Side-chain substitutions in a minibinder against a Bacillota HIT family protein

The binder covered a surface of the Bacillota HIT family protein made up of a partly hydrophobic helix, neighboring loops with polar and charged residues, and the acidic end of the C-terminal helix. All structures and effects on binding described here were predicted by computation, and none was measured in a laboratory.

Target sequence: MTDNCEICRRIDMIKKGTNPYFVAELQTGYVVLGDHQFFKGYTLFLCKEHETELHFLPRAYEDLFLHEMSLVSQAVSDAFMAEKMNCELLGNGDAHLHWHLFPRRENDMPIAGPVWWLPKEKMFSNDNRPSPAELSNMKSALAAALKKVLLADENN

Starting binder, 88 residues: SEEDMEAFMELLKNSRNRAIAYVYLYRYYKENDPEEFAELQKAMDSDDEDDVEFFFRRLFRKDKKLALALLKKLQKRQKKQKEQEQKQ

In silico complex, binder last:
Amino acid sequence: MTDNCEICRRIDMIKKGTNPYFVAELQTGYVVLGDHQFFKGYTLFLCKEHETELHFLPRAYEDLFLHEMSLVSQAVSDAFMAEKMNCELLGNGDAHLHWHLFPRRENDMPIAGPVWWLPKEKMFSNDNRPSPAELSNMKSALAAALKKVLLADENN
Amino acid sequence: SEEDMEAFMELLKNSRNRAIAYVYLYRYYKENDPEEFAELQKAMDSDDEDDVEFFFRRLFRKDKKLALALLKKLQKRQKKQKEQEQKQ
Repeated sequence: MTDNCEICRRIDMIKKGTNPYFVAELQTGYVVLGDHQFFKGYTLFLCKEHETELHFLPRAYEDLFLHEMSLVSQAVSDAFMAEKMNCELLGNGDAHLHWHLFPRRENDMPIAGPVWWLPKEKMFSNDNRPSPAELSNMKSALAAALKKVLLADENN
Repeated sequence: SEEDMEAFMELLKNSRNRAIAYVYLYRYYKENDPEEFAELQKAMDSDDEDDVEFFFRRLFRKDKKLALALLKKLQKRQKKQKEQEQKQ
């Protein structure tokens, strides 16, 4: 475990059963809902390994991680009726590999553009934190969509 | 058993099954057996299918419980696929 990694800390919470945003465990990563839902359906896919670049993963691991990210993105799009998915692998704050999956819709921002044009105070406003009931509904919707996507992928 | 080993090797011809096996073993050996972790990494990096086959056949003999757990995991995935196809 890496002491200064927020992603590792969140994964430890999943392992302990104390992460309220946890949705599902895949082969290479954990699916969690974001704790601020300005873009409703905002989801993260956290790499199980504390690695900081895609190319540091062994090739087979990297390929499966990318494939699973794509499946999670499809599930998020289906569950939350996205018009477009924005999939971001950044890491300047927390270097541990994790994908941000934002369902986008027309007119979802004051100025049309990429997610990072949104001012931080709007993104991280307490108004965007889901209630426990909303969170439960979102988790169930994403889990159901993900089951369908994973099953279809196994068939082809 | 020898029949189980051959079933395992047949499933590993599929590239997705092999990737799942690699990820499963990577996570296990990194925490539990650094010497086998090094051998796994050599197999993952090899372009030679004989090296890959040697590694997995050795796994089945040396870490039989782990190999059988992985076999069961892969067989369960295959059975779910066939059951879903029949329901359609």

In the starting model, binder helix 2 lay across target Q27, T28, K48, E49 and the stretch from P58 to H67. Helix 3 touched target P58, and helix 5 reached Q27 and the C-terminal residues. All substitutions were in the binder, and each trial was made from and compared with the running best.

In trial 1, Y26F left predicted binding unchanged. On helix 2, phenylalanine packed against target E49, P58 and Y61 as tyrosine had, suggesting that the hydroxyl added little to the ring's contribution. The starting design remained the running best.

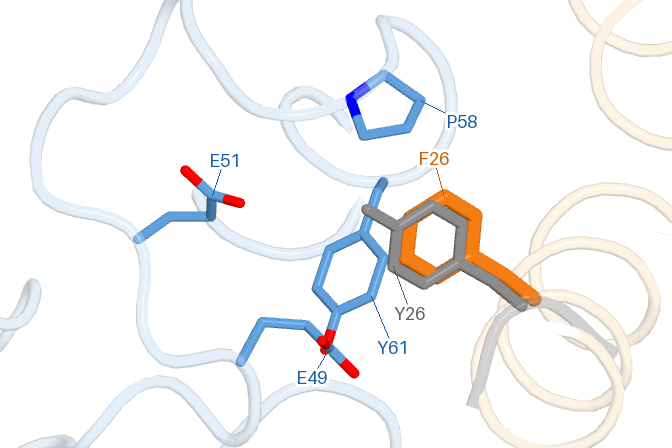
Y26F is shown with the old side chain in gray, the new one in orange, and target E49, E51, P58 and Y61 in blue. Only one of the repeated predictions is pictured each time, with dashes for its possible hydrogen bonds; a bond that most other predictions lack is treated as absent in the text.

In trial 2, Y26W+R27Y was strongly disfavored by the calculation and was discarded. Binder R27 had formed a salt bridge with target E49, although it lay near the like charges of K15 and K48. The variant could not be placed reliably, so an oversized ring at 26 and the missing charge at 27 were only possible explanations.

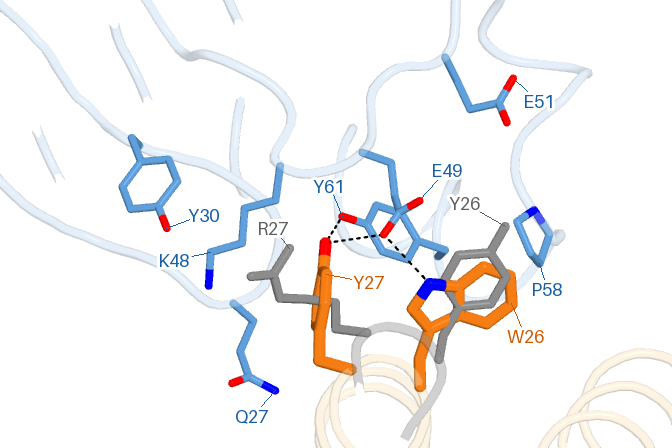
Y26W+R27Y is shown with target residues including K48, E49, P58 and Y61.

Trial 3, A19Q+D45N, was expected to enhance affinity and became the running best. On helix 2, alanine had grazed target A60 and L64, and glutamine extended this marginal contact to D63. Position 45 on helix 3 had no stable partner before or after, so the contacts did not explain the gain.

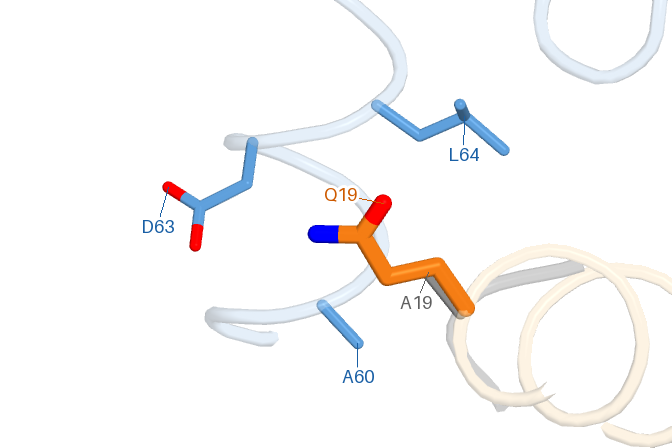
A19Q is shown beside target A60, D63 and L64.

With V23T+Q81E in trial 4, predicted affinity was much lower, and the pair was dropped. V23 on helix 2 had packed against target T28, Y61 and L64, while Q81 on helix 5 had touched E154 and N155 and hydrogen-bonded to the E154 backbone. No dependable complex emerged. A hydroxyl in a largely nonpolar site, an acid beside target E154, or both may have been responsible.

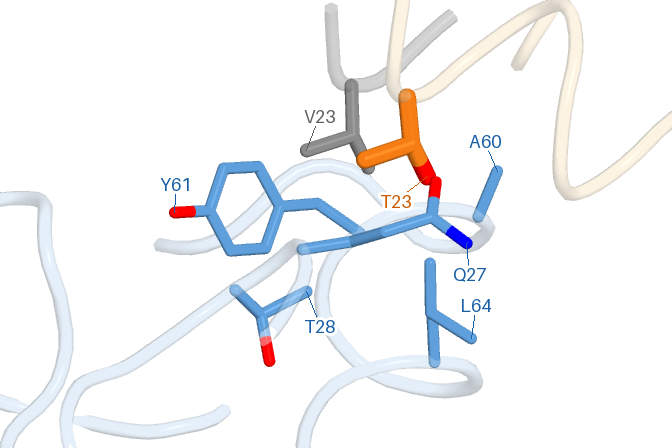
V23T is shown among target Q27, T28, A60, Y61 and L64.

Trial 5, Y22L+K80R, was computed to be favorable and was carried forward. Leucine on helix 2 kept the tyrosine's contact with target A60. On helix 5, lysine had only brushed target L151 and E154, whereas arginine formed a salt bridge with E154. Binder Q81 meanwhile lost its packing on target N155. Either the new ion pair or the smaller residue at 22 could have helped.

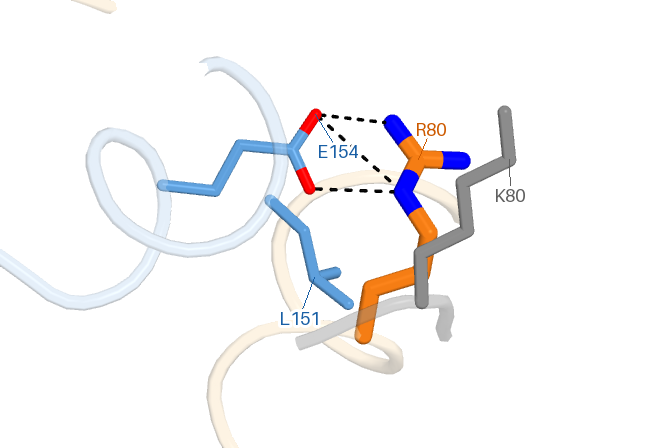
K80R is shown with target L151 and E154.

In trial 6, E2M left predicted affinity about the same and was not retained. Neither glutamate nor methionine at this helix 1 position made a lasting contact with the target.

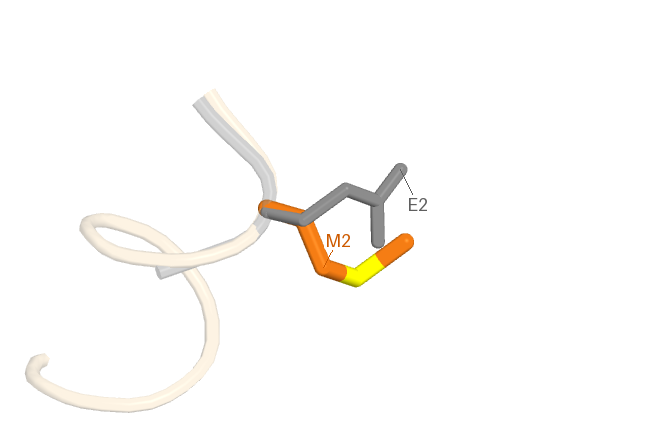
E2M is shown with no target residue close enough to draw.

Trial 7, Y26K+R80N, was expected to reduce affinity greatly and was rejected. It removed both the ring that lay against target E49, P58 and Y61 and the arginine paired with E154, and the binder's placement became uncertain. A flexible, charged lysine would plausibly replace aromatic packing poorly, but its effect was not isolated.

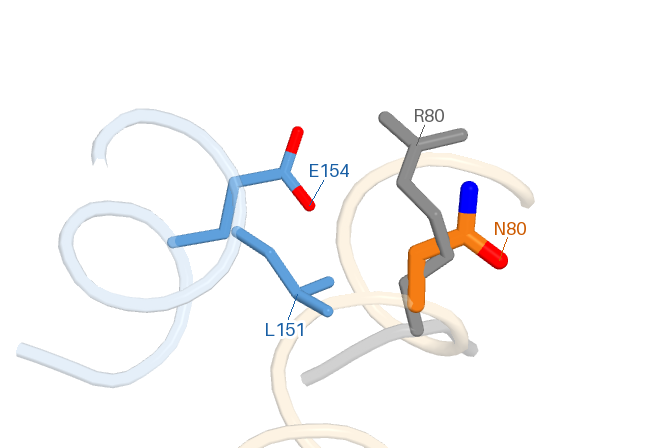
R80N is shown near target L151 and E154, with the variant laid onto the earlier design's pose.

In trial 8, D63Y improved predicted binding and entered the running best. This binder loop position had no steady target contact with either side chain. Elsewhere, binder R27 gained a hydrogen bond to the target K48 backbone and no longer lay close to that residue's charge, while binder M44 gained packing and a backbone hydrogen bond with target A60. Binder L22 and V23 lost contact with target A60 and T28, respectively. The benefit appeared indirect, perhaps through a shift in how the helices were seated.

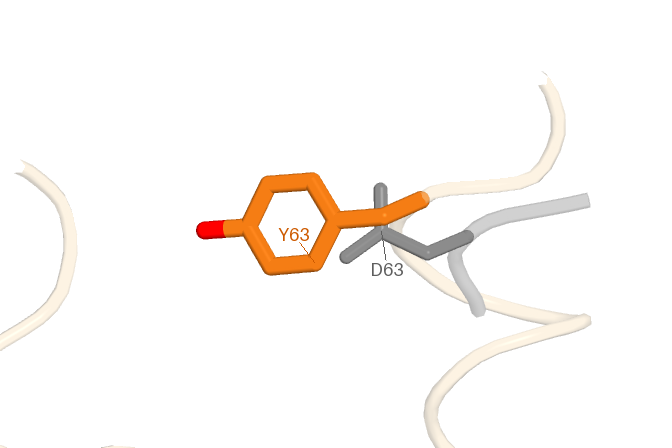
Binder D63Y is shown with no target residue within drawing range.

Trial 9, D47G+K73L, was computed to be highly unfavorable and was set aside. Glycine removed a binder loop's salt bridge to target R59, and leucine removed a hydrogen bond from helix 5 to target Q27. Binder N45, which by then contacted target P58 and R59, lost both interactions, and binder R27 lost its bond to the K48 backbone. Either substituted residue may have served as a polar anchor.

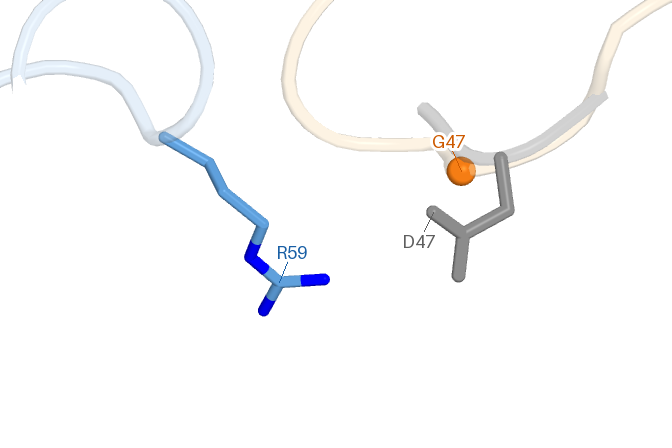
D47G is shown next to target R59.

With Q81A+Q84Y in trial 10, predicted affinity was higher, and both helix 5 substitutions were kept. Q81 had by then only skimmed target E154 and N155, whereas alanine packed against both. Tyrosine at 84 retained the contacts with target L151 and N155 and added A152. A closer fit to the target's C-terminus was a plausible cause, though neither substitution could be credited alone.

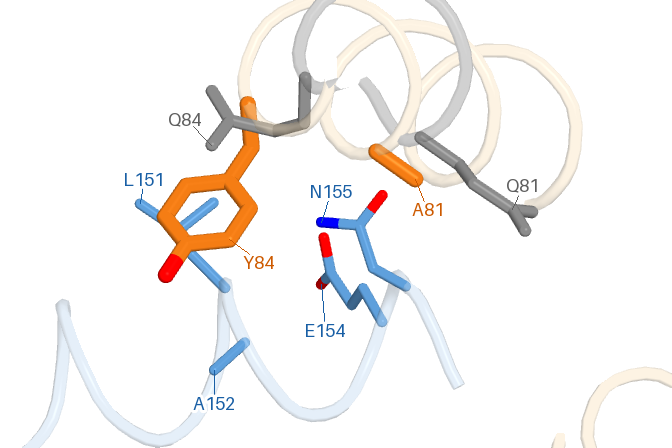
Q81A+Q84Y is shown with target L151, A152, E154 and N155.

In trial 11, K30M+M44A sharply reduced predicted binding and was discarded. K30 on helix 2 had formed salt bridges with target E49 and E51, and M44 on helix 3 had rested on P58, A60 and Y61. The variant had no well-defined binding mode. Methionine cannot pair with acids and alanine offers little packing surface, so either loss could have mattered.

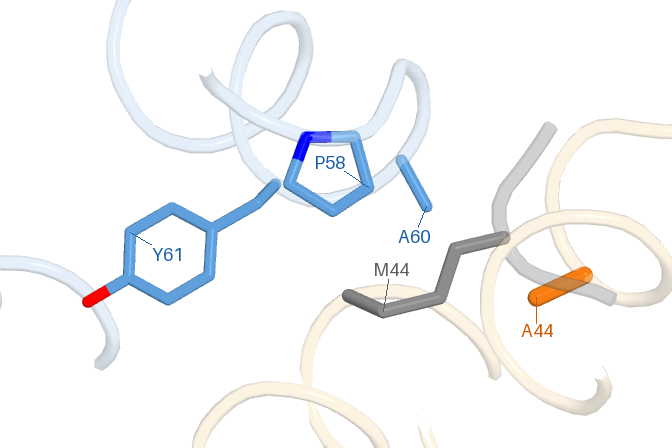
M44A is shown near target P58, A60 and Y61, with the variant superimposed on the earlier design's pose.

Trial 12, Q19I+R77Y, was strongly disfavored by the calculation and was not adopted. Isoleucine packed on target A60 and L64, which glutamine had only grazed. On helix 5, however, tyrosine exchanged the arginine's packing and salt bridge with target E154 for a hydrogen bond to Q27. Binder A81 also lost contact with E154, and binder R16 with target H67. These losses may have outweighed the added nonpolar contact.

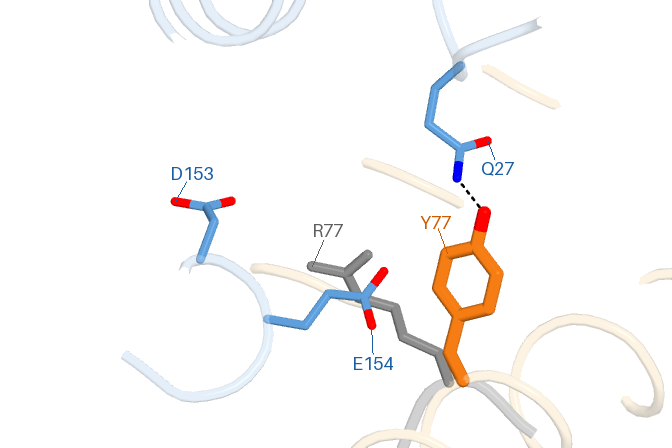
R77Y is shown with target Q27, D153 and E154.

In trial 13, L59A+Y84Q left predicted binding unchanged, and the running best stood. Binder position 59 on helix 4 had no stable target contact in either form. Glutamine at 84 touched target L151 and N155 only lightly, while binder V23 regained target T28. Unless these changes offset each other, the tyrosine's packing was dispensable.

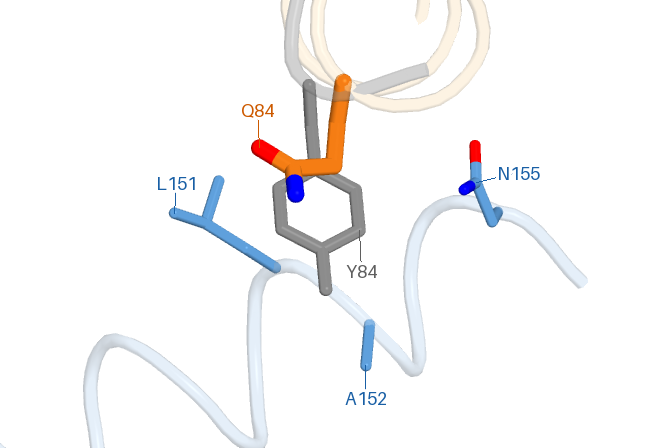
Y84Q is shown beside target L151, A152 and N155.

Trial 14, D51L+E85K, was computed to be neutral and was not carried forward. Binder position 51 on helix 4 remained without a steady partner, and position 85 on helix 5 only brushed target N155 with either charge.

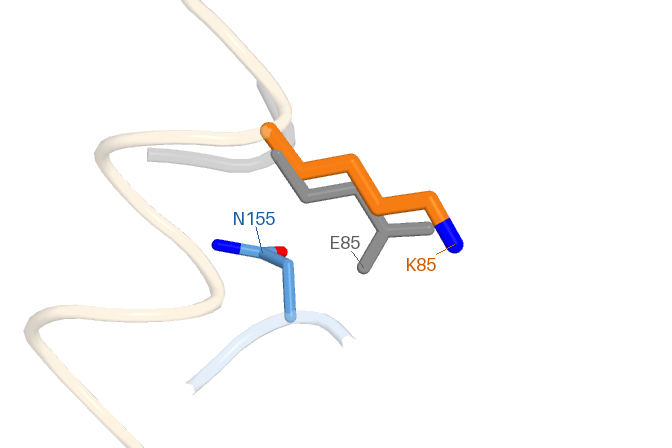
E85K is shown near target N155.

In trial 15, E85K alone left predicted affinity about the same and was not kept. The contact with target N155 stayed marginal. Together with trial 14, this suggested that neither E85K nor D51L had much effect.

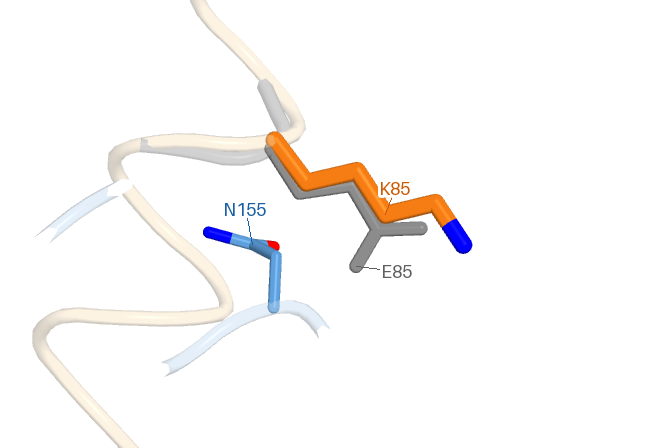
E85K is shown with target N155.

Trial 16, M44Y+R77Y, was expected to reduce affinity substantially and was rejected. Tyrosine at 44 lay against target R59 and A60, giving up the methionine's packing on P58 and Y61 and its backbone bond to A60. Tyrosine at 77 touched target E154 but could form no salt bridge. Among other shifts, binder K30 lost its pairing with target E49. Both R77Y variants had thus fared poorly, consistent with a role for the arginine's charge, although R77Y was never tested alone.

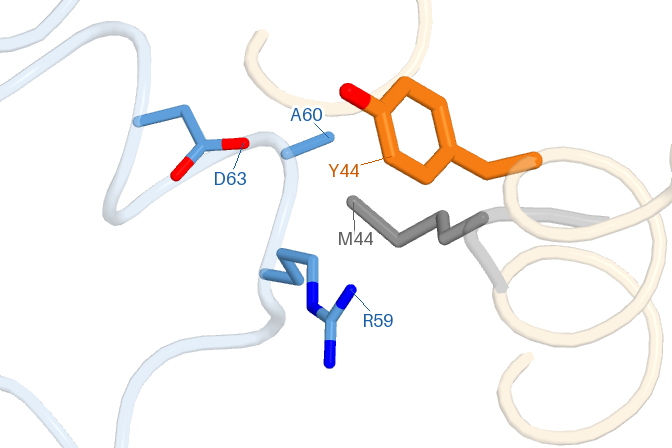
M44Y is shown with target R59, A60 and D63, with the old binder laid onto the new pose.

With N45Y+S46G in trial 17, predicted affinity was far lower, and the pair was dropped. At the end of helix 3, tyrosine packed on target P58 and R59 and still bonded to the R59 backbone, but the hydrogen bond from its own backbone was gone. Glycine in the following loop lost the serine's faint contact with R59. Binder M44 also lost its packing on target Y61 and its bond to A60, suggesting that added bulk or flexibility had unsettled this segment.

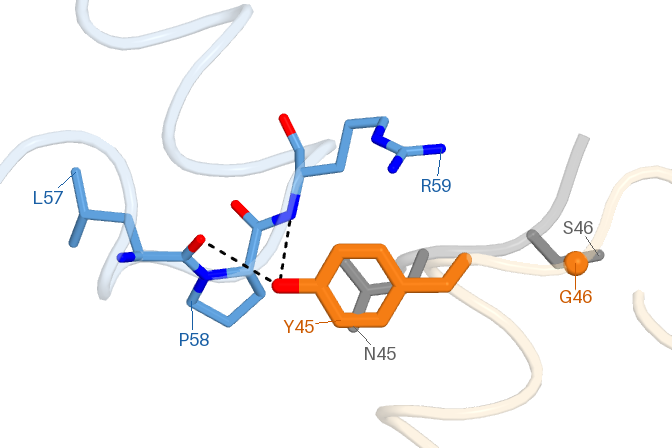
N45Y+S46G is shown alongside target L57, P58 and R59.

In trial 18, R16Q+R80E left predicted binding unchanged and was not retained. On helix 2, glutamine traded the arginine's packing and hydrogen bond with target H67 for a hydrogen bond to D153. Glutamate at 80 lost the salt bridge to target E154 and most of the contact with L151, and binder Y84 no longer packed on N155. Tolerance of this charge reversal argued against an essential R80 salt bridge and made Y26K the likelier cause of the loss in trial 7.

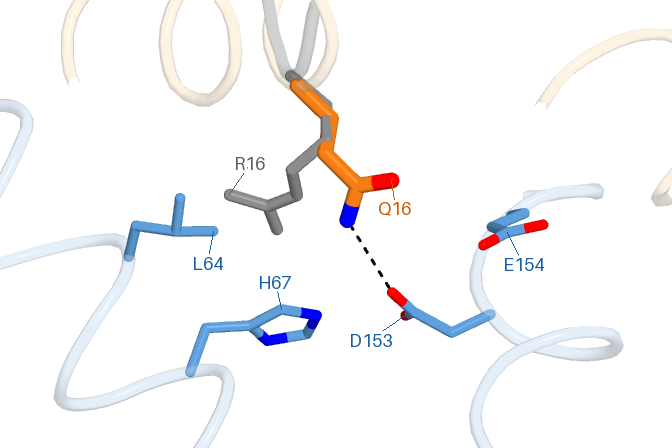
R16Q is shown with target L64, H67, D153 and E154.

The overall best was the design from trial 10, carrying A19Q+Y22L+D45N+D63Y+K80R+Q81A+Q84Y. It was strongly favored by the calculation over the starting design, and its interface was predicted with confidence.

Final binder sequence: SEEDMEAFMELLKNSRNRQIALVYLYRYYKENDPEEFAELQKAMNSDDEDDVEFFFRRLFRKYKKLALALLKKLQKRQKRAKEYEQKQ

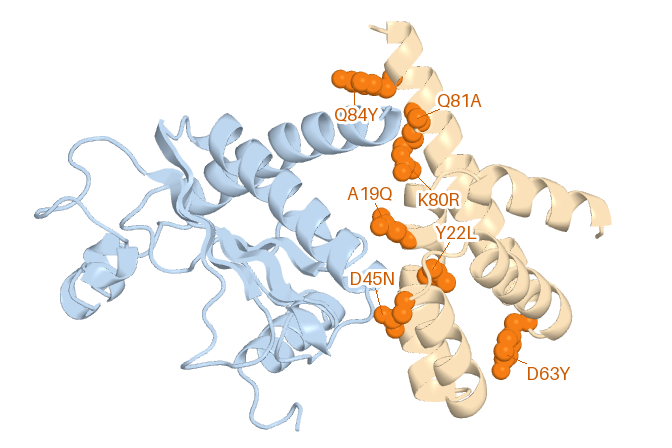
The final complex is shown with the target in pale blue, the binder in pale orange, and side chains that differ from the start as orange spheres.

Overall, the predictions favored nonpolar packing over target P58, A60, Y61 and L64, supplied by binder V23, M44 and a tyrosine or phenylalanine at 26. Around this patch they favored complementary polar groups: binder R27 and K30 against target E49, K30 also against E51, N45 and D47 against R59, K73 against Q27, and R77 against E154. Alanine at binder position 81 suited the target's C-terminus, and tyrosine at 63 helped without steady contact, whereas positions 16, 80, 84 and 85 tolerated the alternatives in at least one variant. The calculation disfavored variants that made binder position 23 polar, put lysine or tryptophan at 26, put alanine or tyrosine at 44, introduced bulk or glycine at 45 to 47, or removed the charges at 27, 30, 73 or 77. Because each of those losses came from a pair of substitutions, the requirements of the individual positions remained inferences.